# Shaping a nanobody against ribosomal protein L15e

A tryptophan on a helix, next to a strand bearing a glutamate, marks this site on the archaeal 50S ribosomal protein L15e. The binder is a 123-residue nanobody. Every verdict on binding here, like every structure, comes from computation and not from measurement.

Target sequence: MSSSNKSKKVSLSKDKQRKQTMRQFAFEWRREPAIIRVEKPTRIDRAKRLGYKAKQGFVVVRARTRRSGARKKRPSSGRRQKAMGVTKIKYNRSYQQVAEGRVAKKYPNMEVLNSYYLWADGKYFWTEVILIDPNHSSVMNDPHVNWISKT

Starting nanobody: QLQLVESGGGLVQAGGSLRLSCTASGFSNRMGWFRQGPGKEREFVASISWNGRRTYYADSVKGRFTISRDNAKNTLYLQMNSLKSEDTAVYYCAAGDSPAIYRAFLPEKYIYWGKGTRVTVSS

Predicted complex (target, then binder):
């Protein structure tokens, strides 16, 4: 019974710690360049589900995108997000797609494999972009990803 | 917002060649060609990365078709050689909304589609 209560407190404390950690990271990330290569994914389990492998040939890049009120403007009056939400690109996905494009241009010898949401505040949206080097032997010899090396 | 316009379709004899073009209004996205025969689902033909450095082909067209792009002209091409009757289909130009290539052979990874250009291969 007391261990069950400790498990709930630990679970809530882990979520609170995770958010606090992200807020502390965001304080530092605001001072970094808008696109920076990082040594490891901040969300390793998320990255692995999106095709990342912790080996040579895989690179993770953190990209910051400024959130803009200009993208909130709707020419049609009175239209709400709910009415169009399923078929429309959400702001988070749109910022994520912008980040992917900018990272792709900065790393032309690599391919954008995938990306994930990292954090957002009132000013900025952070994305981590997974890059893969199609010319690296580790990639060329991996049957899960060597299709990228063909051409 | 992104408009894709295909051209170059037509009637051609088996063994012949045809070149499809697709023009787009300003983009730096992954692009591809899909095709749909009568009564069939839309199938992947080829894709090309945003900068043109990587190309991918369906096994059924590999070695016969060549995808390329000229980003200065905002134009995507599909050179189709050694055409077979099973290549008869409506060909669609498609673009993603980002350069990401994970599972880019799936049609649901493409947001923008042209209206298609018909290719008929006679025996």
């Amino acid at each position: 019974m007391s261990s069950s209560n400790k498990s709930k407190k630990v679970s809530l404390s882990k979520d609170k710690q995770r958010k606090q950690t992200m807020r502390q990271f965001a304080f530092e990330w605001r001072r970094e360049p808008a696109i920076i290569r990082v040594e490891k994914p901040t969300r390793i389990d998320r990255a692995k589900r999106l095709g990342y492998k912790a080996k040579q040939g895989f690179v993770v890049v953190r990209a910051r995108t400024r959130r803009s009120g200009a993208r909130k403007k709707r020419p049609s009056s009175g239209r709400r997000q709910k009415a169009m939400g399923v078929t429309k690109i959400k702001y988070n996905r749109s910022y994520q797609q912008v980040a992917e494009g900018r990272v792709a241009k900065k790393y032309p010898n690599m391919e954008v494999l995938n990306s994930y949401y990292l954090w957002a505040d009132g000013k900025y949206f952070w994305t981590e972009v997974i890059l893969i080097d199609p010319n690296h032997s580790s990639v060329m010899n991996d049957p899960h990803v060597n299709w990228i090396s063909k051409t | 917002q992104l408009q894709l316009v295909e051209s170059g379709g037509g009637l051609v004899q088996a063994g012949g060649s045809l070149r499809l073009s697709c023009t787009a209004s300003g983009f730096s996205n992954r692009m591809g060609w899909f095709r749909q025969g009568p009564g069939k689902e839309r199938e992947f033909v080829a894709s090309i990365s945003w900068n043109g450095r990587r190309t991918y082909y369906a096994d059924s067209v590999k070695g016969r078709f060549t995808i390329s792009r000229d980003n200065a002209k905002n134009t995507l091409y599909l050179q189709m050689n050694s055409l077979k009757s099973e290549d008869t289909a409506v060909y669609y130009c498609a673009a993603g909304d980002s350069p990401a290539i994970y599972r880019a052979f799936l049609p649901e990874k493409y947001i923008y589609w042209g209206k298609g250009t018909r290719v008929t291969v006679s025996s």

Residues are numbered sequentially along each chain, without an antibody numbering scheme. At the start, the nanobody's third binding loop, CDR3, runs from the target helix carrying Gln97 and Glu100 to the strand spanning Glu111 to Asn114, beside the target's Trp147. The second loop, CDR2, lies alongside. Each variant is compared with the current lead, the best design up to that point.

## CDR3 along the helix and strand

Does the variant with leucine in place of Ala100 lose affinity for the target? Yes, it is predicted to bind more weakly, so alanine stays. The binder's Ala100 only grazes the target's Glu100, Val112 and Leu113, and with leucine the complex cannot be modelled reliably. Light contact need not mean spare room, and the larger side chain may simply not fit.

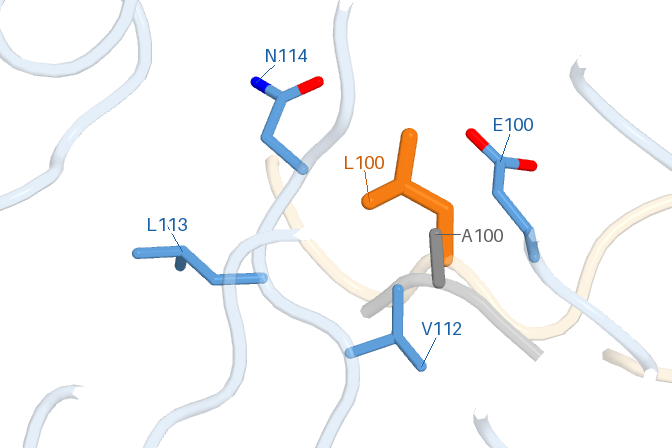
Leucine (orange) in place of the binder's Ala100 (gray), with target residues Glu100, Val112, Leu113 and Asn114 in blue. Dashes in these pictures mark polar contacts in a single prediction; some don't hold up in repeat predictions, and the text doesn't count them.

With phenylalanine in place of Ile101, does the nanobody retain, exceed or fall short of the current lead's binding? It falls short in the prediction, and the change is dropped. Ile101 rests against the target's Glu111, Trp147 and Ile148, while its backbone hydrogen-bonds to that of Val112. The variant yields no trustworthy arrangement, which suggests that a rigid aromatic ring suits this pocket poorly.

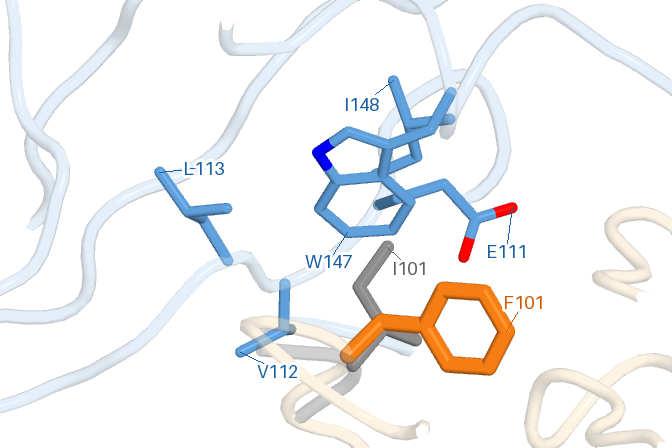
Phenylalanine in place of Ile101, with target residues Glu111, Val112, Leu113, Trp147 and Ile148.

If a variant with proline in place of Tyr102 were built, would it beat the current lead? Probably not: the two are expected to be even, and tyrosine remains. Tyr102 lies against the target's Leu113 and Asn114 and shares a backbone hydrogen bond with Leu113. Proline, which has no backbone NH, gives these up and just brushes the target's Trp147.

Meanwhile, the binder's Ala100 settles against the target's Val112, and the binder's Tyr56 leaves Trp147 to touch the target's Lys150 and bond to the Ile148 backbone. These adjustments may offset the loss.

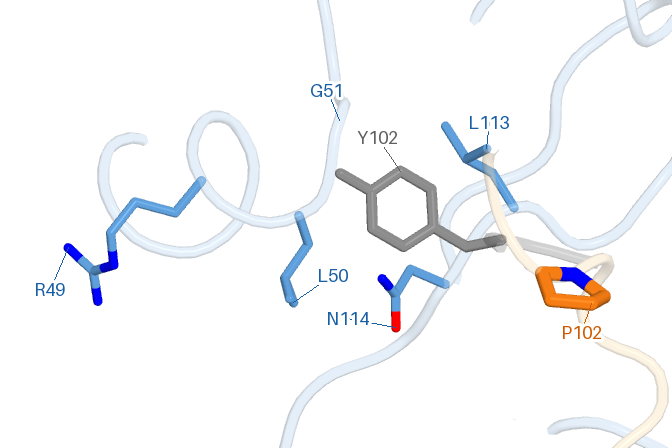
Proline in place of Tyr102, with target residues Arg49, Leu50, Gly51, Leu113 and Asn114.

Would threonine in place of Asp97 make the nanobody bind any differently? Yes, it is predicted to bind more strongly, and this variant becomes the current lead. Both side chains hydrogen-bond to the target's Gln97, and aspartate also leans against it, so added contact does not explain the gain. Perhaps a neutral hydroxyl is easier to draw out of water than a charged carboxylate.

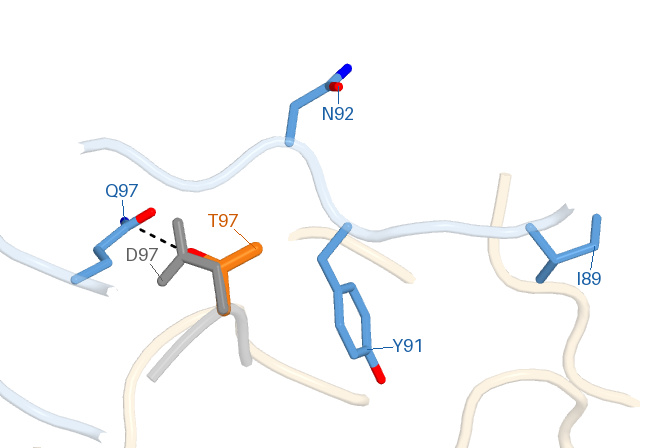
Threonine in place of Asp97, with target residues Ile89, Tyr91, Asn92 and Gln97.

## The rim of the interface

Does tyrosine in place of Gly26 tend to improve or spoil binding? By the computation it seems to do neither, so glycine is kept. This position is in the first binding loop, where neither residue makes lasting contact with the target. The binder's Ile101 loses touch with the target's Trp147, at no evident cost.

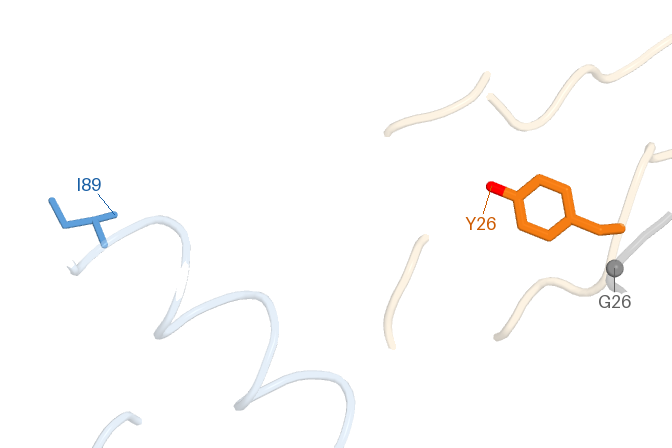
Tyrosine in place of Gly26, with target residue Ile89.

Is affinity lost with phenylalanine in place of Tyr112? No, predicted affinity is preserved, and the current lead stands. At the end of CDR3, Tyr112 only skims the target's Tyr91, and phenylalanine has no consistent partner. The hydroxyl that distinguishes them appears to contribute little.

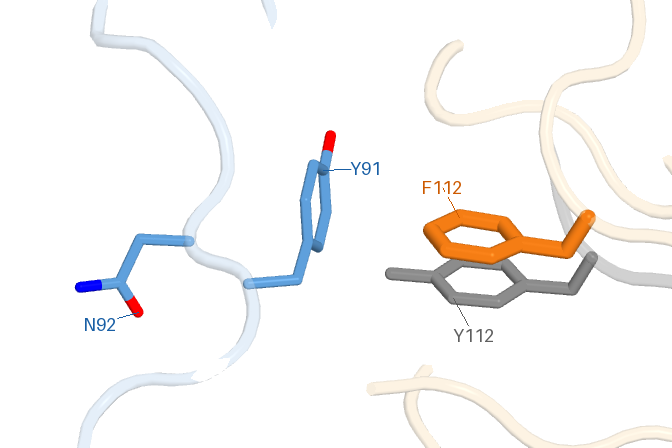
Phenylalanine in place of Tyr112, with target residues Tyr91 and Asn92.

## Around the target's Trp147 and Ile148

Does the variant with lysine in place of Arg54 match, exceed or fall short of the current lead? Its modelled binding falls far short, so arginine stays. From CDR2, Arg54 lies along the target's Glu111 and Pro134, forms a salt bridge with Glu111 and hydrogen-bonds to the backbone of Ile148. Lysine keeps the packing but loses both polar links. Arginine's broad guanidinium group can probably span partners that lysine's single amine cannot.

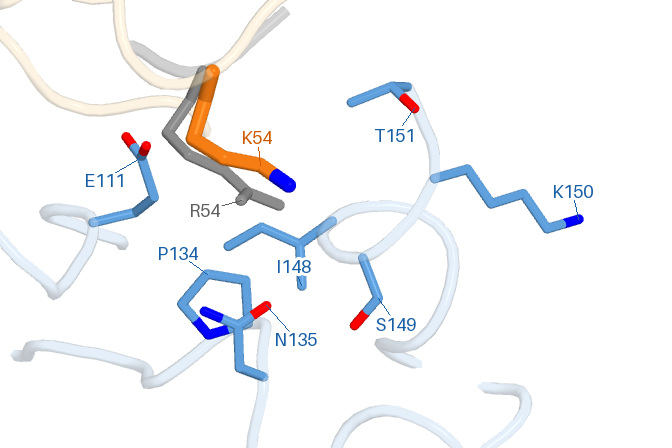
Lysine in place of Arg54, with target residues including Glu111, Pro134, Asn135 and Ile148.

Would a nanobody built with leucine in place of Ala104 outdo the current lead? Most likely, yes: predicted binding improves, and the change is carried forward. Alanine at this CDR3 position has no stable contact, whereas leucine reaches the target's Trp147. Covering more of that large ring with a nonpolar side chain is the likely benefit.

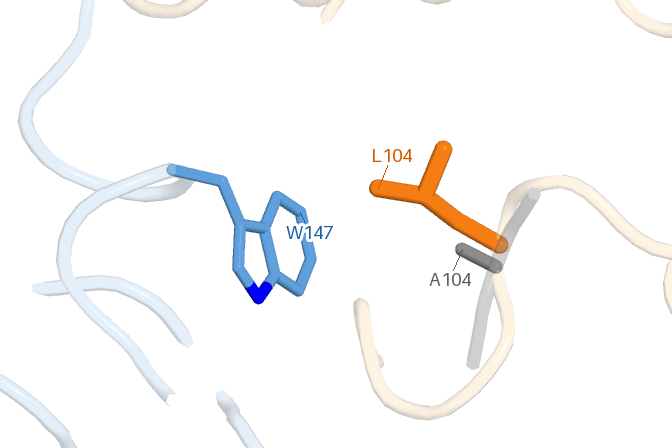
Leucine in place of Ala104, with target residue Trp147.

Does leucine in place of Ile101 alter how well the nanobody binds? Yes, computed binding is stronger, and leucine joins the current lead. Both isomers nestle among the target's Glu111, Leu113, Trp147 and Ile148 and keep the backbone bond to Val112. The binder's Tyr102 actually loses contact with the target's Leu50 and Leu113. The contacts leave the gain unexplained, though branching farther from the backbone may give an easier fit.

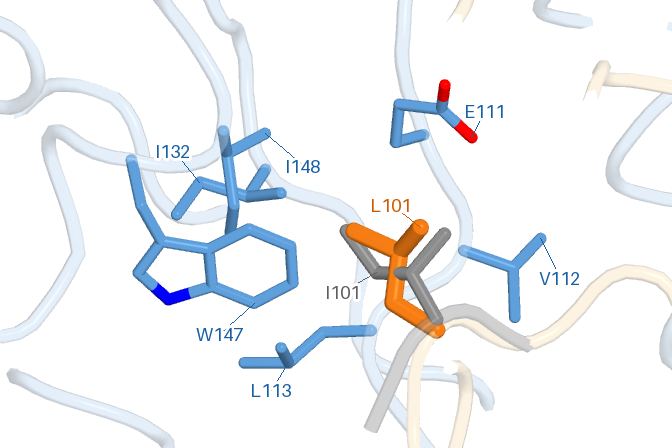
Leucine in place of Ile101, with target residues Glu111, Val112, Leu113, Ile132, Trp147 and Ile148.

## From the target's Gln97 to its Glu111

Does aspartate in place of Thr97, restoring the starting residue, help or harm binding? It is predicted to harm it greatly, and threonine is retained. In the current lead, Thr97 sits against the target's Arg93 and hydrogen-bonds to Gln97, while aspartate hardly reaches either. The binder's Tyr56 also trades its bond to the target's Glu111 for one to the Ile148 backbone, and the binder's Leu101 parts from Trp147.

A nearby arginine might seem to invite an acid, yet both comparisons at this position favor the neutral residue.

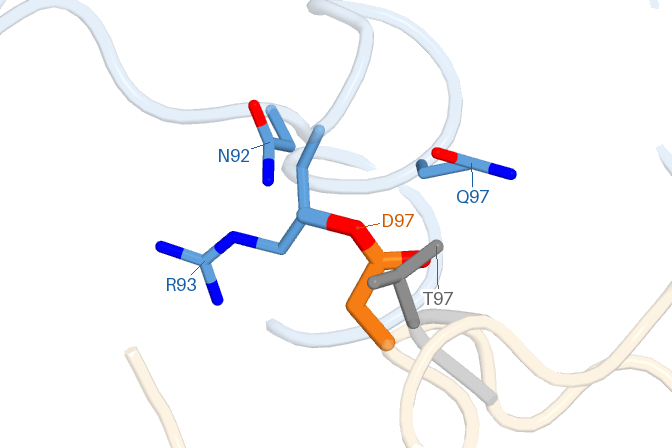
Aspartate in place of Thr97, with target residues Asn92, Arg93 and Gln97.

Does phenylalanine in place of Leu101 cost affinity? Yes, the predicted loss is large, so leucine stays. The ring keeps all of leucine's partners and also presses on the target's Val112 and Ile132. Elsewhere, the binder's Arg54 gains a salt bridge to Glu111 and its Tyr102 meets Leu113, but its Phe105 comes away from the target's Trp147. More contact is not always a better fit, and as in the earlier phenylalanine variant, the ring may crowd the pocket.

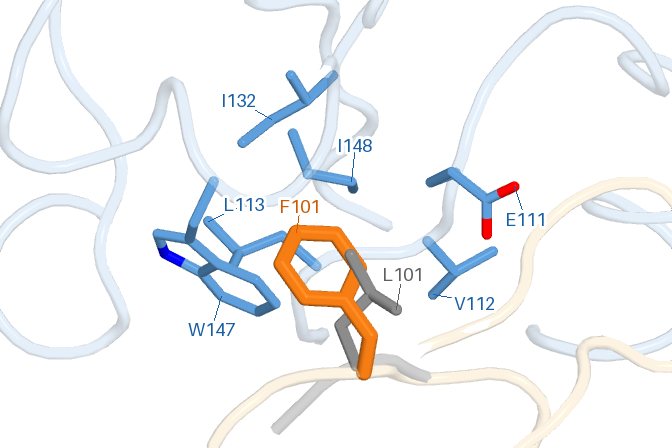
Phenylalanine in place of Leu101, with target residues Glu111, Val112, Leu113, Ile132, Trp147 and Ile148.

With asparagine in place of Ser49, does binding equal, exceed or trail that of the current lead? It is expected to exceed it, and this variant takes over. Serine, in CDR2, scarcely meets the target's Glu111, whereas the longer asparagine rests against it and donates a hydrogen bond. That bond to a charged partner plausibly outweighs the one lost between the binder's Arg53 and the target's Asn109.

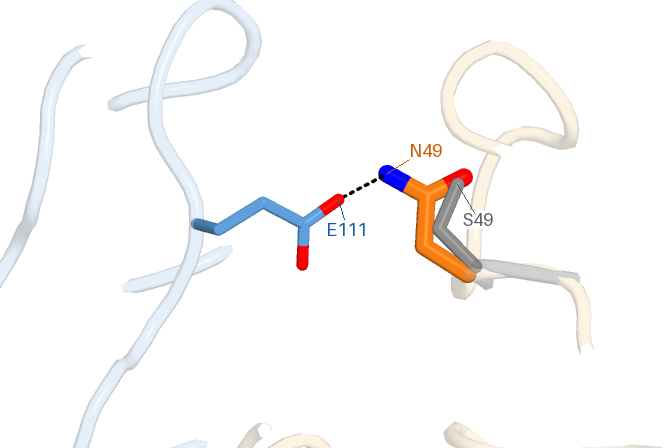
Asparagine in place of Ser49, with target residue Glu111.

If lysine in place of Arg54 were built into this current lead, would it bind better? Probably not: the two are predicted to be about even, and arginine is kept. Arg54 now has no salt bridge to lose. Both residues contact the target's Glu111 and Pro134 and bond to the Ile148 backbone, and lysine also bonds to the backbone of Lys150.

The same change is very costly in the earlier setting. With the binder's Asn49 engaging Glu111, arginine may matter less, although the binder's positions 101 and 104 also differ between the two comparisons.

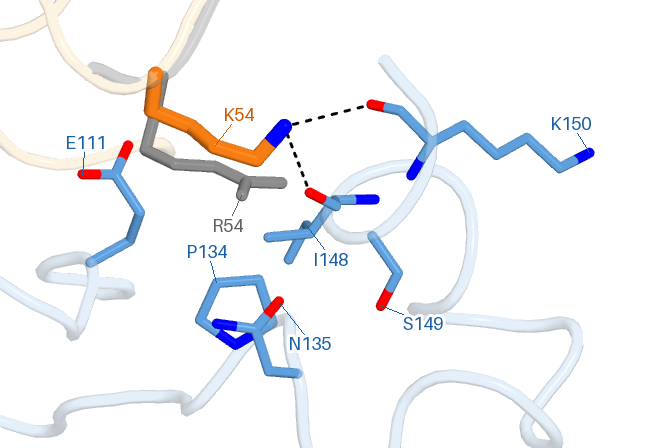
Lysine in place of Arg54, with target residues including Glu111, Pro134, Ile148 and Lys150.

## CDR3 on either side of the pocket

Would aspartate in place of Ser98 leave the nanobody binding any differently? Yes, far more weakly by prediction, so serine remains. Ser98 touches the target's Gln97 and hydrogen-bonds to Glu100. With aspartate, no dependable binding geometry emerges. Repulsion between the new carboxylate and the target's Glu100 is a reasonable explanation.

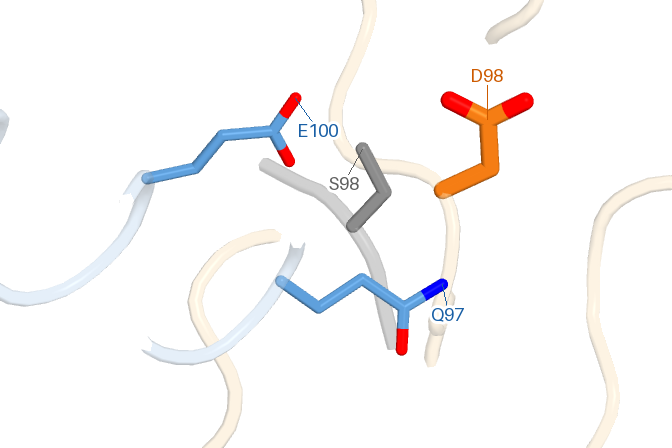
Aspartate in place of Ser98, with target residues Gln97 and Glu100.

Does leucine in place of Tyr102 tend to improve or spoil binding? It spoils modelled binding badly, and tyrosine stays. Leucine preserves the backbone bond to the target's Leu113 and the contact with Asn114, and even adds packing against Leu113, so the contacts do not account for the drop. Nor can an aromatic ring be called essential, since proline is tolerated here in the starting design.

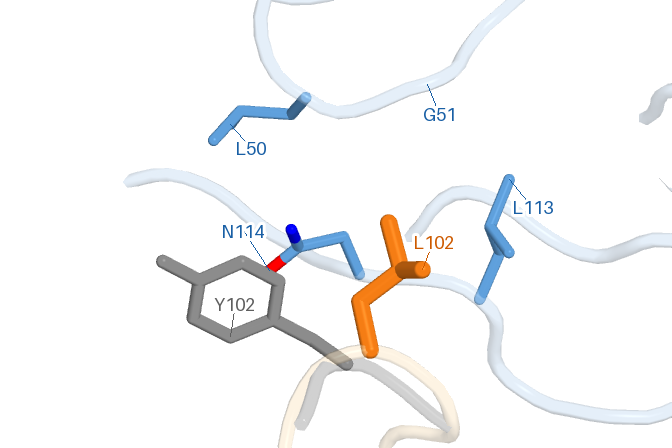
Leucine in place of Tyr102, with target residues Leu50, Gly51, Leu113 and Asn114.

## The whole interface

The best design in the series has asparagine in place of Ser49, threonine in place of Asp97, and leucine in place of both Ile101 and Ala104. It is predicted to bind far better than the starting nanobody, and its interface is modelled with confidence.

Final nanobody: QLQLVESGGGLVQAGGSLRLSCTASGFSNRMGWFRQGPGKEREFVASINWNGRRTYYADSVKGRFTISRDNAKNTLYLQMNSLKSEDTAVYYCAAGTSPALYRLFLPEKYIYWGKGTRVTVSS

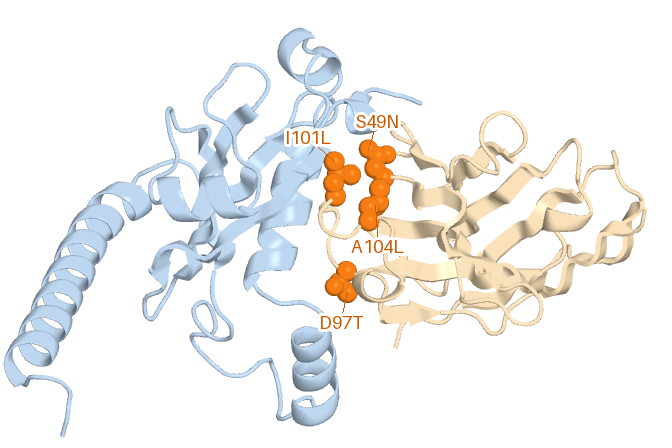
The final complex, with the target in pale blue, the binder in pale orange and the side chains that differ from the start as orange spheres.

The predictions favor a binder that pairs its backbone with the target's strand and covers the neighboring tryptophan with nonpolar side chains. The binder's Leu101 and Tyr102 bond to the backbones of the target's Val112 and Leu113, while the binder's Tyr56, Leu101, Leu104 and Phe105 surround Trp147. At position 101, leucine is preferred to isoleucine, and both to phenylalanine.

Around this core, they favor hydrogen-bond donors matched to the target's polar residues. The target's Glu111 takes bonds from the binder's Asn49 and Tyr56 and a salt bridge from its Arg30. Arginine is the safer choice at binder position 54, as lysine keeps pace only in the final setting. Facing the target's Gln97 and Glu100, the small neutral hydroxyls of Thr97 and Ser98 fare best among those tried. The binder residues that the predictions advise against are aspartate at 97 or 98, leucine at 100 or 102, and phenylalanine at 101.